Sequence changes in a nanobody against ZapE

The target is the cell division protein ZapE from Gammaproteobacteria: MTINHRRLPVRKKADNVIWMDFAVLFDGPRATSDYIELAEQYAVIIVSDLPVLNEESENPARRFLNFVDELYDQKVQLILSTDVALEKVYQGNTLKFEFVRVRSRLNEMQTPAYLAA

The starting binder is a nanobody: QVQLVESGGGSVQAGGSLRLSCAASGSTSGIYLMGWFRQAPGKEREGVAALITAFTLPYYANSVKGRFTVSLDNAKNTVYLQMNSLKPEDTALYYCAAPAVTRLRDGRWATDEYWGQGTQVTVSA

Here is the predicted structure of the unmutated complex.
Amino acid sequence: MTINHRRLPVRKKADNVIWMDFAVLFDGPRATSDYIELAEQYAVIIVSDLPVLNEESENPARRFLNFVDELYDQKVQLILSTDVALEKVYQGNTLKFEFVRVRSRLNEMQTPAYLAA
Amino acid sequence: QVQLVESGGGSVQAGGSLRLSCAASGSTSGIYLMGWFRQAPGKEREGVAALITAFTLPYYANSVKGRFTVSLDNAKNTVYLQMNSLKPEDTALYYCAAPAVTRLRDGRWATDEYWGQGTQVTVSA
């Protein structure tokens, strides 16, 4: 699909649900306006292949934090696929406090679908 | 406005199989997921398996992968949990749950969660 005049690869989408990989949302430069637009269009966003985030991935980690903040503000349901428990997703140093707050928000947002992959 | 009715629980020896059913009725259009949870005595409720209905996309807890299979019959609005190779550790009260979303007038989303009454699964050594 195209969002804010830029291509966004998706795995599948329906009227209220969209499914994408972590990498297409967060590995490259994306503006917060892209996340706002997604949160306005979809009630449920599925993000698969969430990696362990560490010091080598601080930019993707920052974009992920921005994404979660926007979904939380708009009451969008977020479904994550990850290899590790949510508490262990962030292993870096710079964003430790931000990830503590975001884990709390992710827990508030989680539906019965919060299951480790 | 949604009712979930579980069935298929019972007692079985370790290594056995059971199939749970969860039938949804009522105003089901906002349901985006149907899932299975369980709670053993003295433990917190935990997710077991779930299905994103629009994509038939399953999710499993690590403790049940390879043993349990979730599936959907769209015509009956019914999700199934096929439980194979059962272990005593699988003994619990099993619940079906279905979160649903509605678009509010201001453009934001609201969520509801519907839960069944639960069905007991007992696995003896």

The site combines target strand residues, including the hydrophobic V17, W19, V44 and I46, with stretches of helix and loop around A39 to A43 and D73 to V76. The polar Q77 and the region from Q110 to L115 also face the binder. Numbering is sequential along each chain and follows no antibody scheme. All structures and outcomes are computed rather than measured, with each change judged by a score for the predicted interface.

What follows from changing binder E to Y at position 113, where the CDR3 glutamate only grazes target Q110 and P112? The result is a predicted gain, and this variant becomes the parent sequence, the base for further changes. Y113 hydrogen bonds to target Q77 and rests against P112, while binder W109 gains a hydrogen bond to the backbone of target A39. The benefit could come from these contacts or simply from removing a carboxylate that has no clear partner.

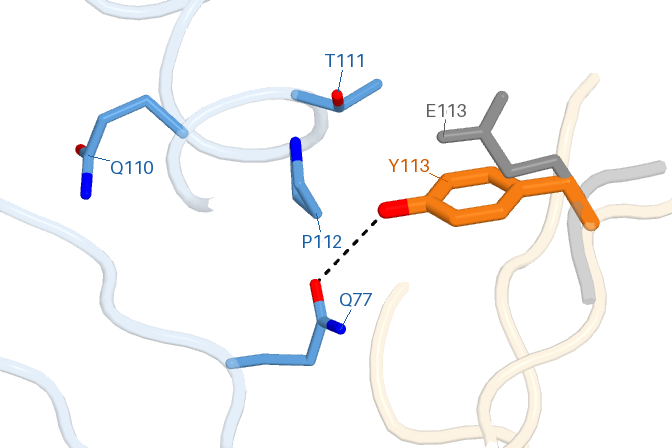
E to Y at binder position 113 near target Q77, Q110 and P112, with the old side chain gray, the new one orange and target residues blue. Throughout, dashed lines are the polar contacts of just the one model drawn; the text goes by what most predictions agree on, which may be fewer bonds.

How does the binder fare with R to K at position 103 and T to N at position 111? Both lie in CDR3, where R103 hydrogen bonds to the backbone of target E40, and T111 both touches and hydrogen bonds to target Q77. The pair is inferior by the score, so the parent sequence stays. K103 and N111 keep those same contacts, although binder R108 no longer lies against target Q74. A subtle change in loop geometry may be responsible, but neither change can be singled out.

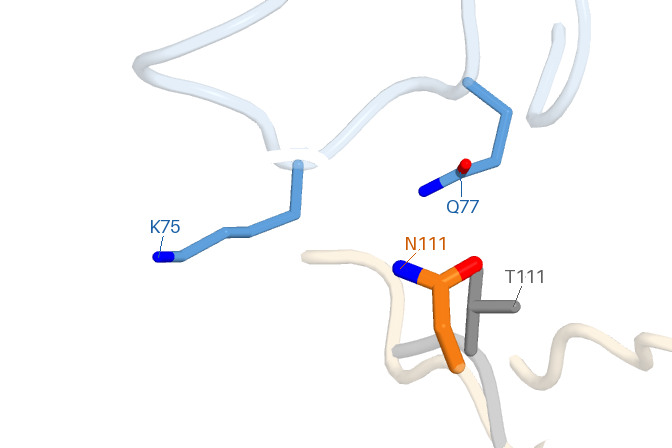
T to N at binder position 111, beside target K75 and Q77.

What about T to E at position 56 in CDR2 with T to S at position 102 in CDR3, when neither threonine has a consistent contact with the target? This variant is superior by the score, and both changes are carried forward. The new residues also lack consistent contacts, but binder R108 and W109 now lie against target K75. An indirect effect on loop shape is plausible, though the contacts do not reveal which change matters.

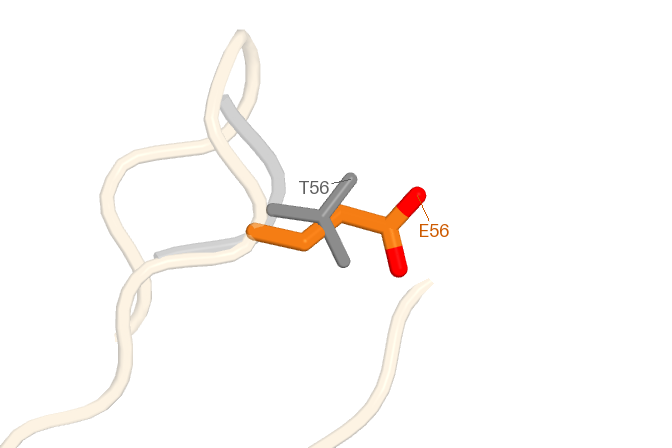
T to E at binder position 56, with no target residue near enough to draw.

What happens with P to G at position 99 and W to S at position 109, both in CDR3? P99 brushes target P112. W109 nestles against target Y42, A43, K75 and V76, hydrogen bonds to the backbones of A39 and Y42, and pairs its own backbone with that of Q74. The predicted loss is large, and both changes are dropped. G99 has no lasting contact, and S109 only skims target N16 and A43. Binder R103 also loses its bond to target E40, and binder R108 leaves target Q74. Removing the big indole probably unseats the loop, although added flexibility from glycine may contribute.

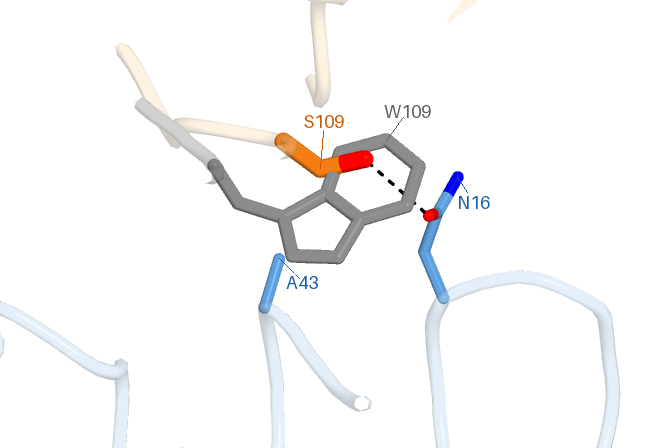
W to S at binder position 109 near target N16 and A43, with the old binder laid onto the new pose.

What is the effect of F to G at position 55, whose CDR2 ring lies against target K12, K13, V17, W19 and I46? The variant is far inferior by the score and is set aside. The binder can no longer be placed on the target with confidence. Since this is a single change, it suggests that the ring is an anchor, covering hydrophobic side chains and the carbon stems of lysines that glycine cannot reach.

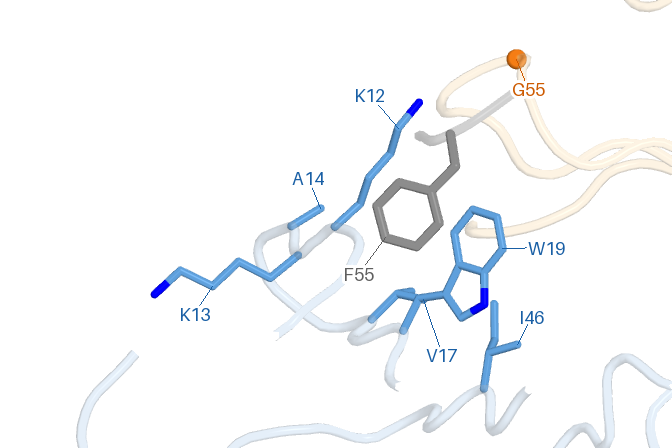
F to G at binder position 55 near target K12, K13, V17, W19 and I46, with the variant laid onto the earlier design's pose.

How do Y to A at position 32 and F to Y at position 55 compare with the parent sequence? Y32, in CDR1, contacts the target's V44 and T111, while F55 covers the patch around target W19. Together they bring a large predicted loss, and neither is kept. No reliable binding arrangement emerges, so there are no new contacts to interpret. Alanine may leave a gap over target V44, or the added hydroxyl at position 55 may suit the hydrophobic patch poorly; this trial cannot separate the two.

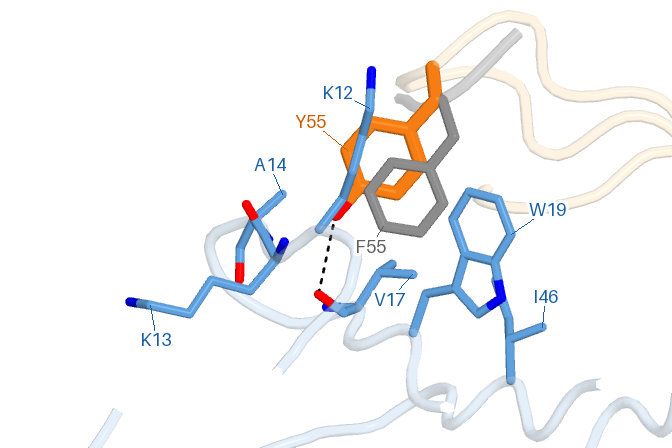
F to Y at binder position 55, among target K12, K13, V17, W19 and I46.

What comes of I to G at position 52 with V to W at position 101? I52 in CDR2 leans on target I46, and V101 in CDR3 sits against target N16 and A43. By the score the variant is far inferior, leaving the parent sequence in place. Its position on the target is uncertain. Glycine removes a hydrophobic contact and tryptophan may crowd a space that fits valine, so either or both could be at fault.

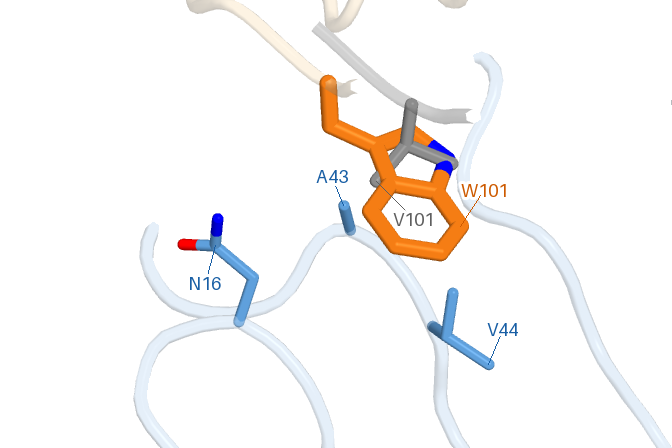
V to W at binder position 101, near target N16, A43 and V44.

Where does R to F at position 108 lead? This CDR3 arginine lies along target Q74 and K75, with its positive charge close to that of K75. A large predicted loss follows, and the change is discarded. The prediction settles on no trustworthy placement. Although phenylalanine removes the like charge, a rigid, nonpolar ring is probably a poor match for this polar edge of the target.

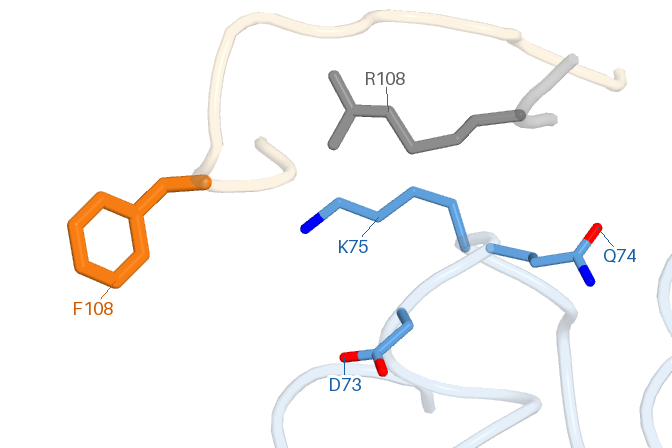
R to F at binder position 108 near target D73, Q74 and K75, with the variant laid onto the earlier design's pose.

What if L to F at position 33 accompanies F to G at position 55? L33 in CDR1 makes only glancing contact with target P112, while F55 rests on the strand patch that includes target V17, W19 and I46. The combination is far inferior by the score and is not retained. Again the binder finds no dependable placement. Glycine at 55 already gives a large loss alone, so the trial shows only that a ring at 33 does not compensate.

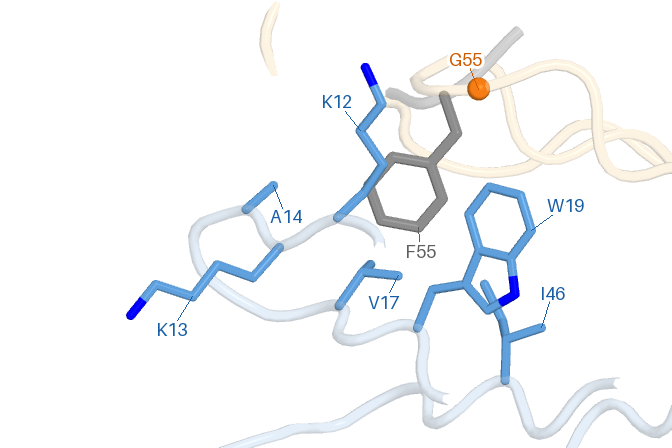
F to G at binder position 55, facing target K12, K13, V17, W19 and I46.

How does CDR2 respond to A to W at position 50 and A to W at position 54, where the alanines lightly touch target A113 and A14, respectively? The predicted loss is large, and the parent sequence stands. W50 meets target P112 and L115, and W54 covers target K12, K13, A14, V17 and W19. The binder moves, with its Y32 gaining a hydrogen bond to target Q77 and contact with I79, while its I52 leaves target I46. The added bulk seems to force a less favorable fit despite the new contacts.

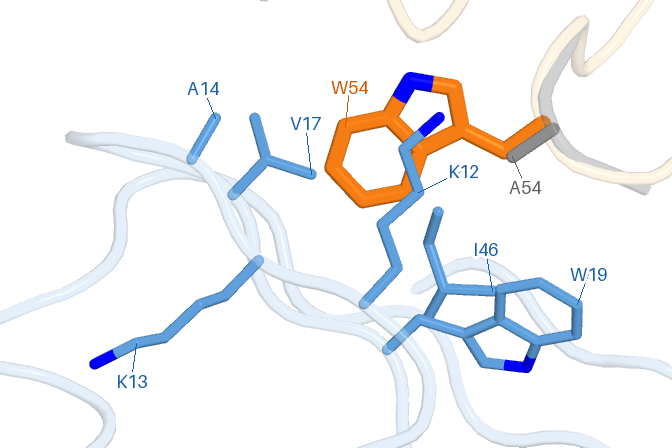
A to W at binder position 54 near target K12, K13, A14, V17 and W19, with the old binder laid onto the new pose.

What results from L to A at position 104 and R to K at position 108, both in CDR3? L104 has no persistent target contact, and R108 lies against target Q74 and the like-charged K75. There is a predicted gain, and both changes enter the parent sequence. A104 makes no regular contact either. K108 keeps target Q74 and K75, adds contact with D73 and hydrogen bonds to its backbone, while binder Y32 gains a hydrogen bond to target Q77. The slimmer lysine may fit this polar edge better, though the alanine could help indirectly.

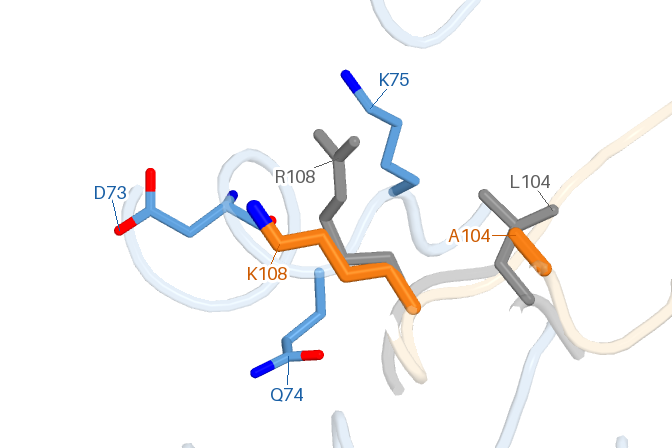
R to K at binder position 108 and L to A at position 104, with target D73, Q74 and K75.

What do Y to L at position 32 and F to W at position 55 do together? Y32 now touches target V44 and Q77 and hydrogen bonds to the latter, while F55 still occupies the patch around target W19. The variant proves far inferior by the score and is dropped. L32 contacts target N16 and V44 but not Q77, and W55 adds target A14 and I18 while giving up I46. The binder shifts, bringing its Y59 onto target I79, but its K108 and T111 lose their packing against target K75 and Q77. Either change could drive this rearrangement.

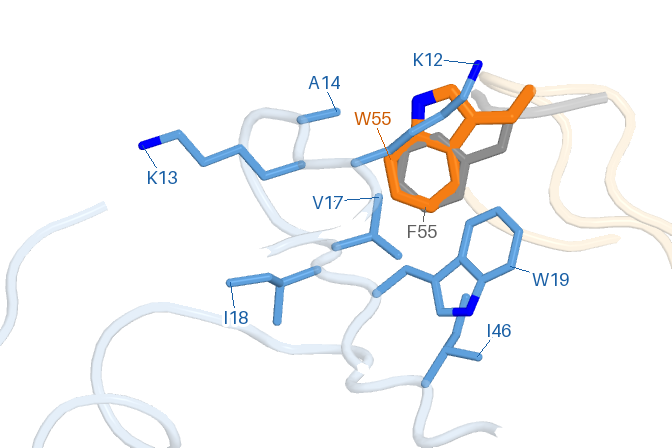
F to W at binder position 55, near target A14, V17, I18, W19 and I46.

What does F to W at position 55 do alone, replacing the ring that contacts target K12, K13, V17, W19 and I46? The score is essentially unchanged, and the parent sequence keeps F55. W55 again trades target I46 for A14 and I18, so the patch appears to accept either ring. This points to the replacement of Y32, alone or in combination with W55, as the source of the preceding loss.

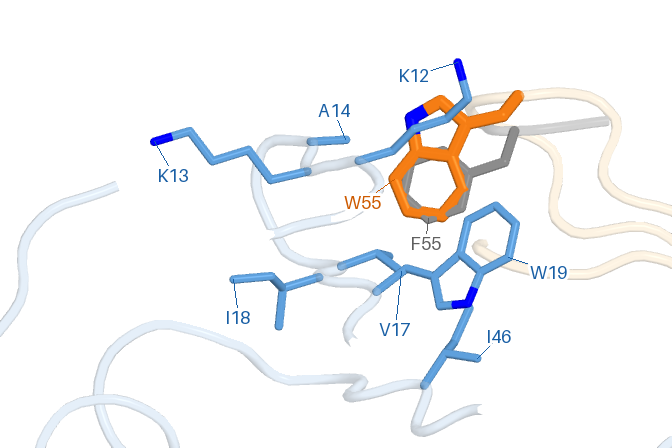
F to W at binder position 55, beside target K12, K13, V17, I18 and W19.

How much difference comes from Y to R at position 113, where the binder's tyrosine hydrogen bonds to target Q77 and Q110 and lies against Q110? The two designs are about level by the score, so Y113 stays. R113 merely brushes target Y114, and binder Y32 loses its bond to target Q77. The contacts do not explain the tie. It suggests that these bonds are dispensable, and that the earlier gain here may owe more to removing glutamate than to adding tyrosine.

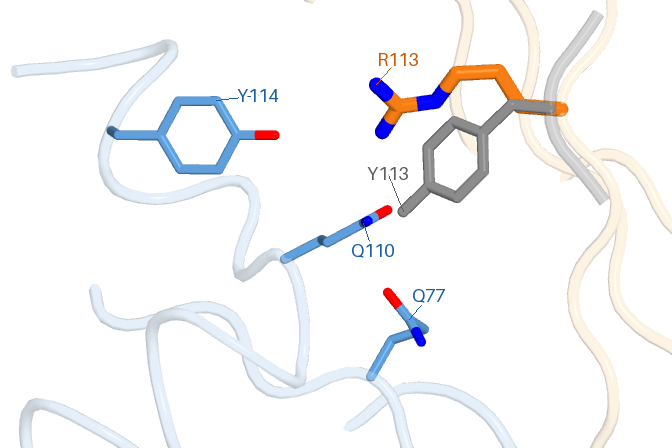
Y to R at binder position 113, with target Q77, Q110 and Y114.

How does CDR3 take V to L at position 101 with W to F at position 109? V101 touches target A43, while W109 sits among target Y42, A43, K75 and V76 and bonds to the backbones of A39, Y42 and Q74. The outcome is a large predicted loss, and neither change is adopted. L101 reaches target A43 and V44, but F109 contacts only N16 and A43 and forms no hydrogen bonds. Binder L57 gains contact with target I46, yet binder Y32 and R103 lose their hydrogen bonds and K108 loses its packing against target D73. Phenylalanine lacks the size and NH donor of indole, a likely cause, although leucine is not tested separately.

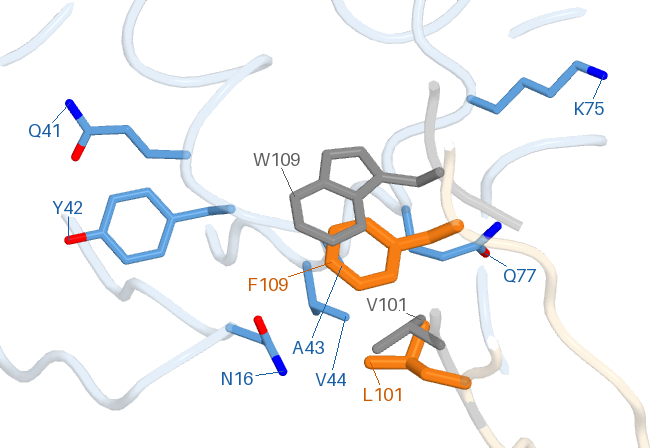
W to F at binder position 109 and V to L at position 101, near target N16, Y42, A43, V44 and K75.

What is the effect of Y to K at position 59 and R to N at position 103? Y59 in CDR2 grazes target I46 and I79, and R103 hydrogen bonds to the backbone of target E40. This pair is far inferior by the score, and the parent sequence is retained. The binder repositions, with K59 against target Y114, N103 lacking a stable partner, and Y113 no longer bonded to target Q77. Asparagine may be too short to reach target E40, and lysine may be unwelcome beside the isoleucines, but their shares are unresolved.

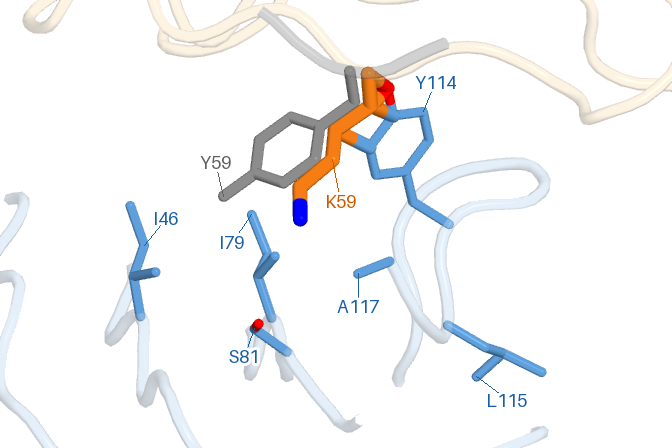
Y to K at binder position 59, near target I46, I79, Y114 and L115.

The best design overall carries T to E at position 56, T to S at position 102, L to A at position 104, R to K at position 108 and E to Y at position 113. It is far superior to the start by the score, and its interface is predicted with moderate confidence.

Its sequence is: QVQLVESGGGSVQAGGSLRLSCAASGSTSGIYLMGWFRQAPGKEREGVAALITAFELPYYANSVKGRFTVSLDNAKNTVYLQMNSLKPEDTALYYCAAPAVSRARDGKWATDYYWGQGTQVTVSA

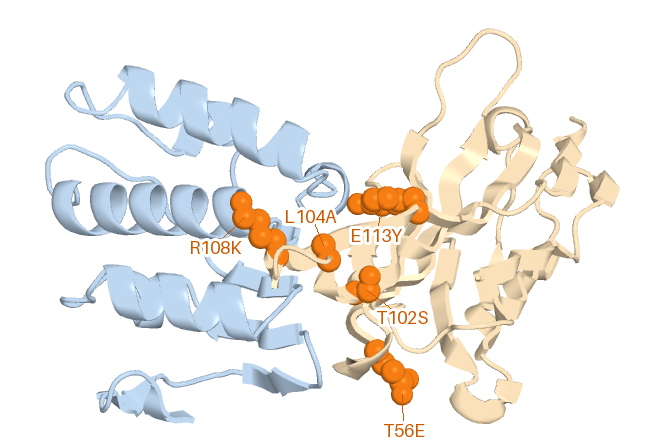
The whole final complex, with the target pale blue, the binder pale orange and side chains that differ from the start as orange spheres.

For this target, the predictions favor a binder with two aromatic anchors. One is F or W at binder position 55, covering the strand patch around target V17 and W19, supported by the hydrophobic I52 and L57. The other appears to be binder W109, which fits between target Y42, A43, K75 and V76 and bonds to the backbone, though it is only ever replaced alongside another residue.

Around these anchors, the favored binder has a flexible, positively charged side chain at 108, with lysine reaching target D73, and Y or R rather than E at 113. Evidence from paired changes also supports keeping binder Y32 over target V44, the compact V101 by target A43, the long R103 reaching target E40, and T111 at target Q77. The predictions disfavor glycine at 55 and phenylalanine at 108 and, less directly, smaller side chains at 32 or 109 and tryptophans at both 50 and 54.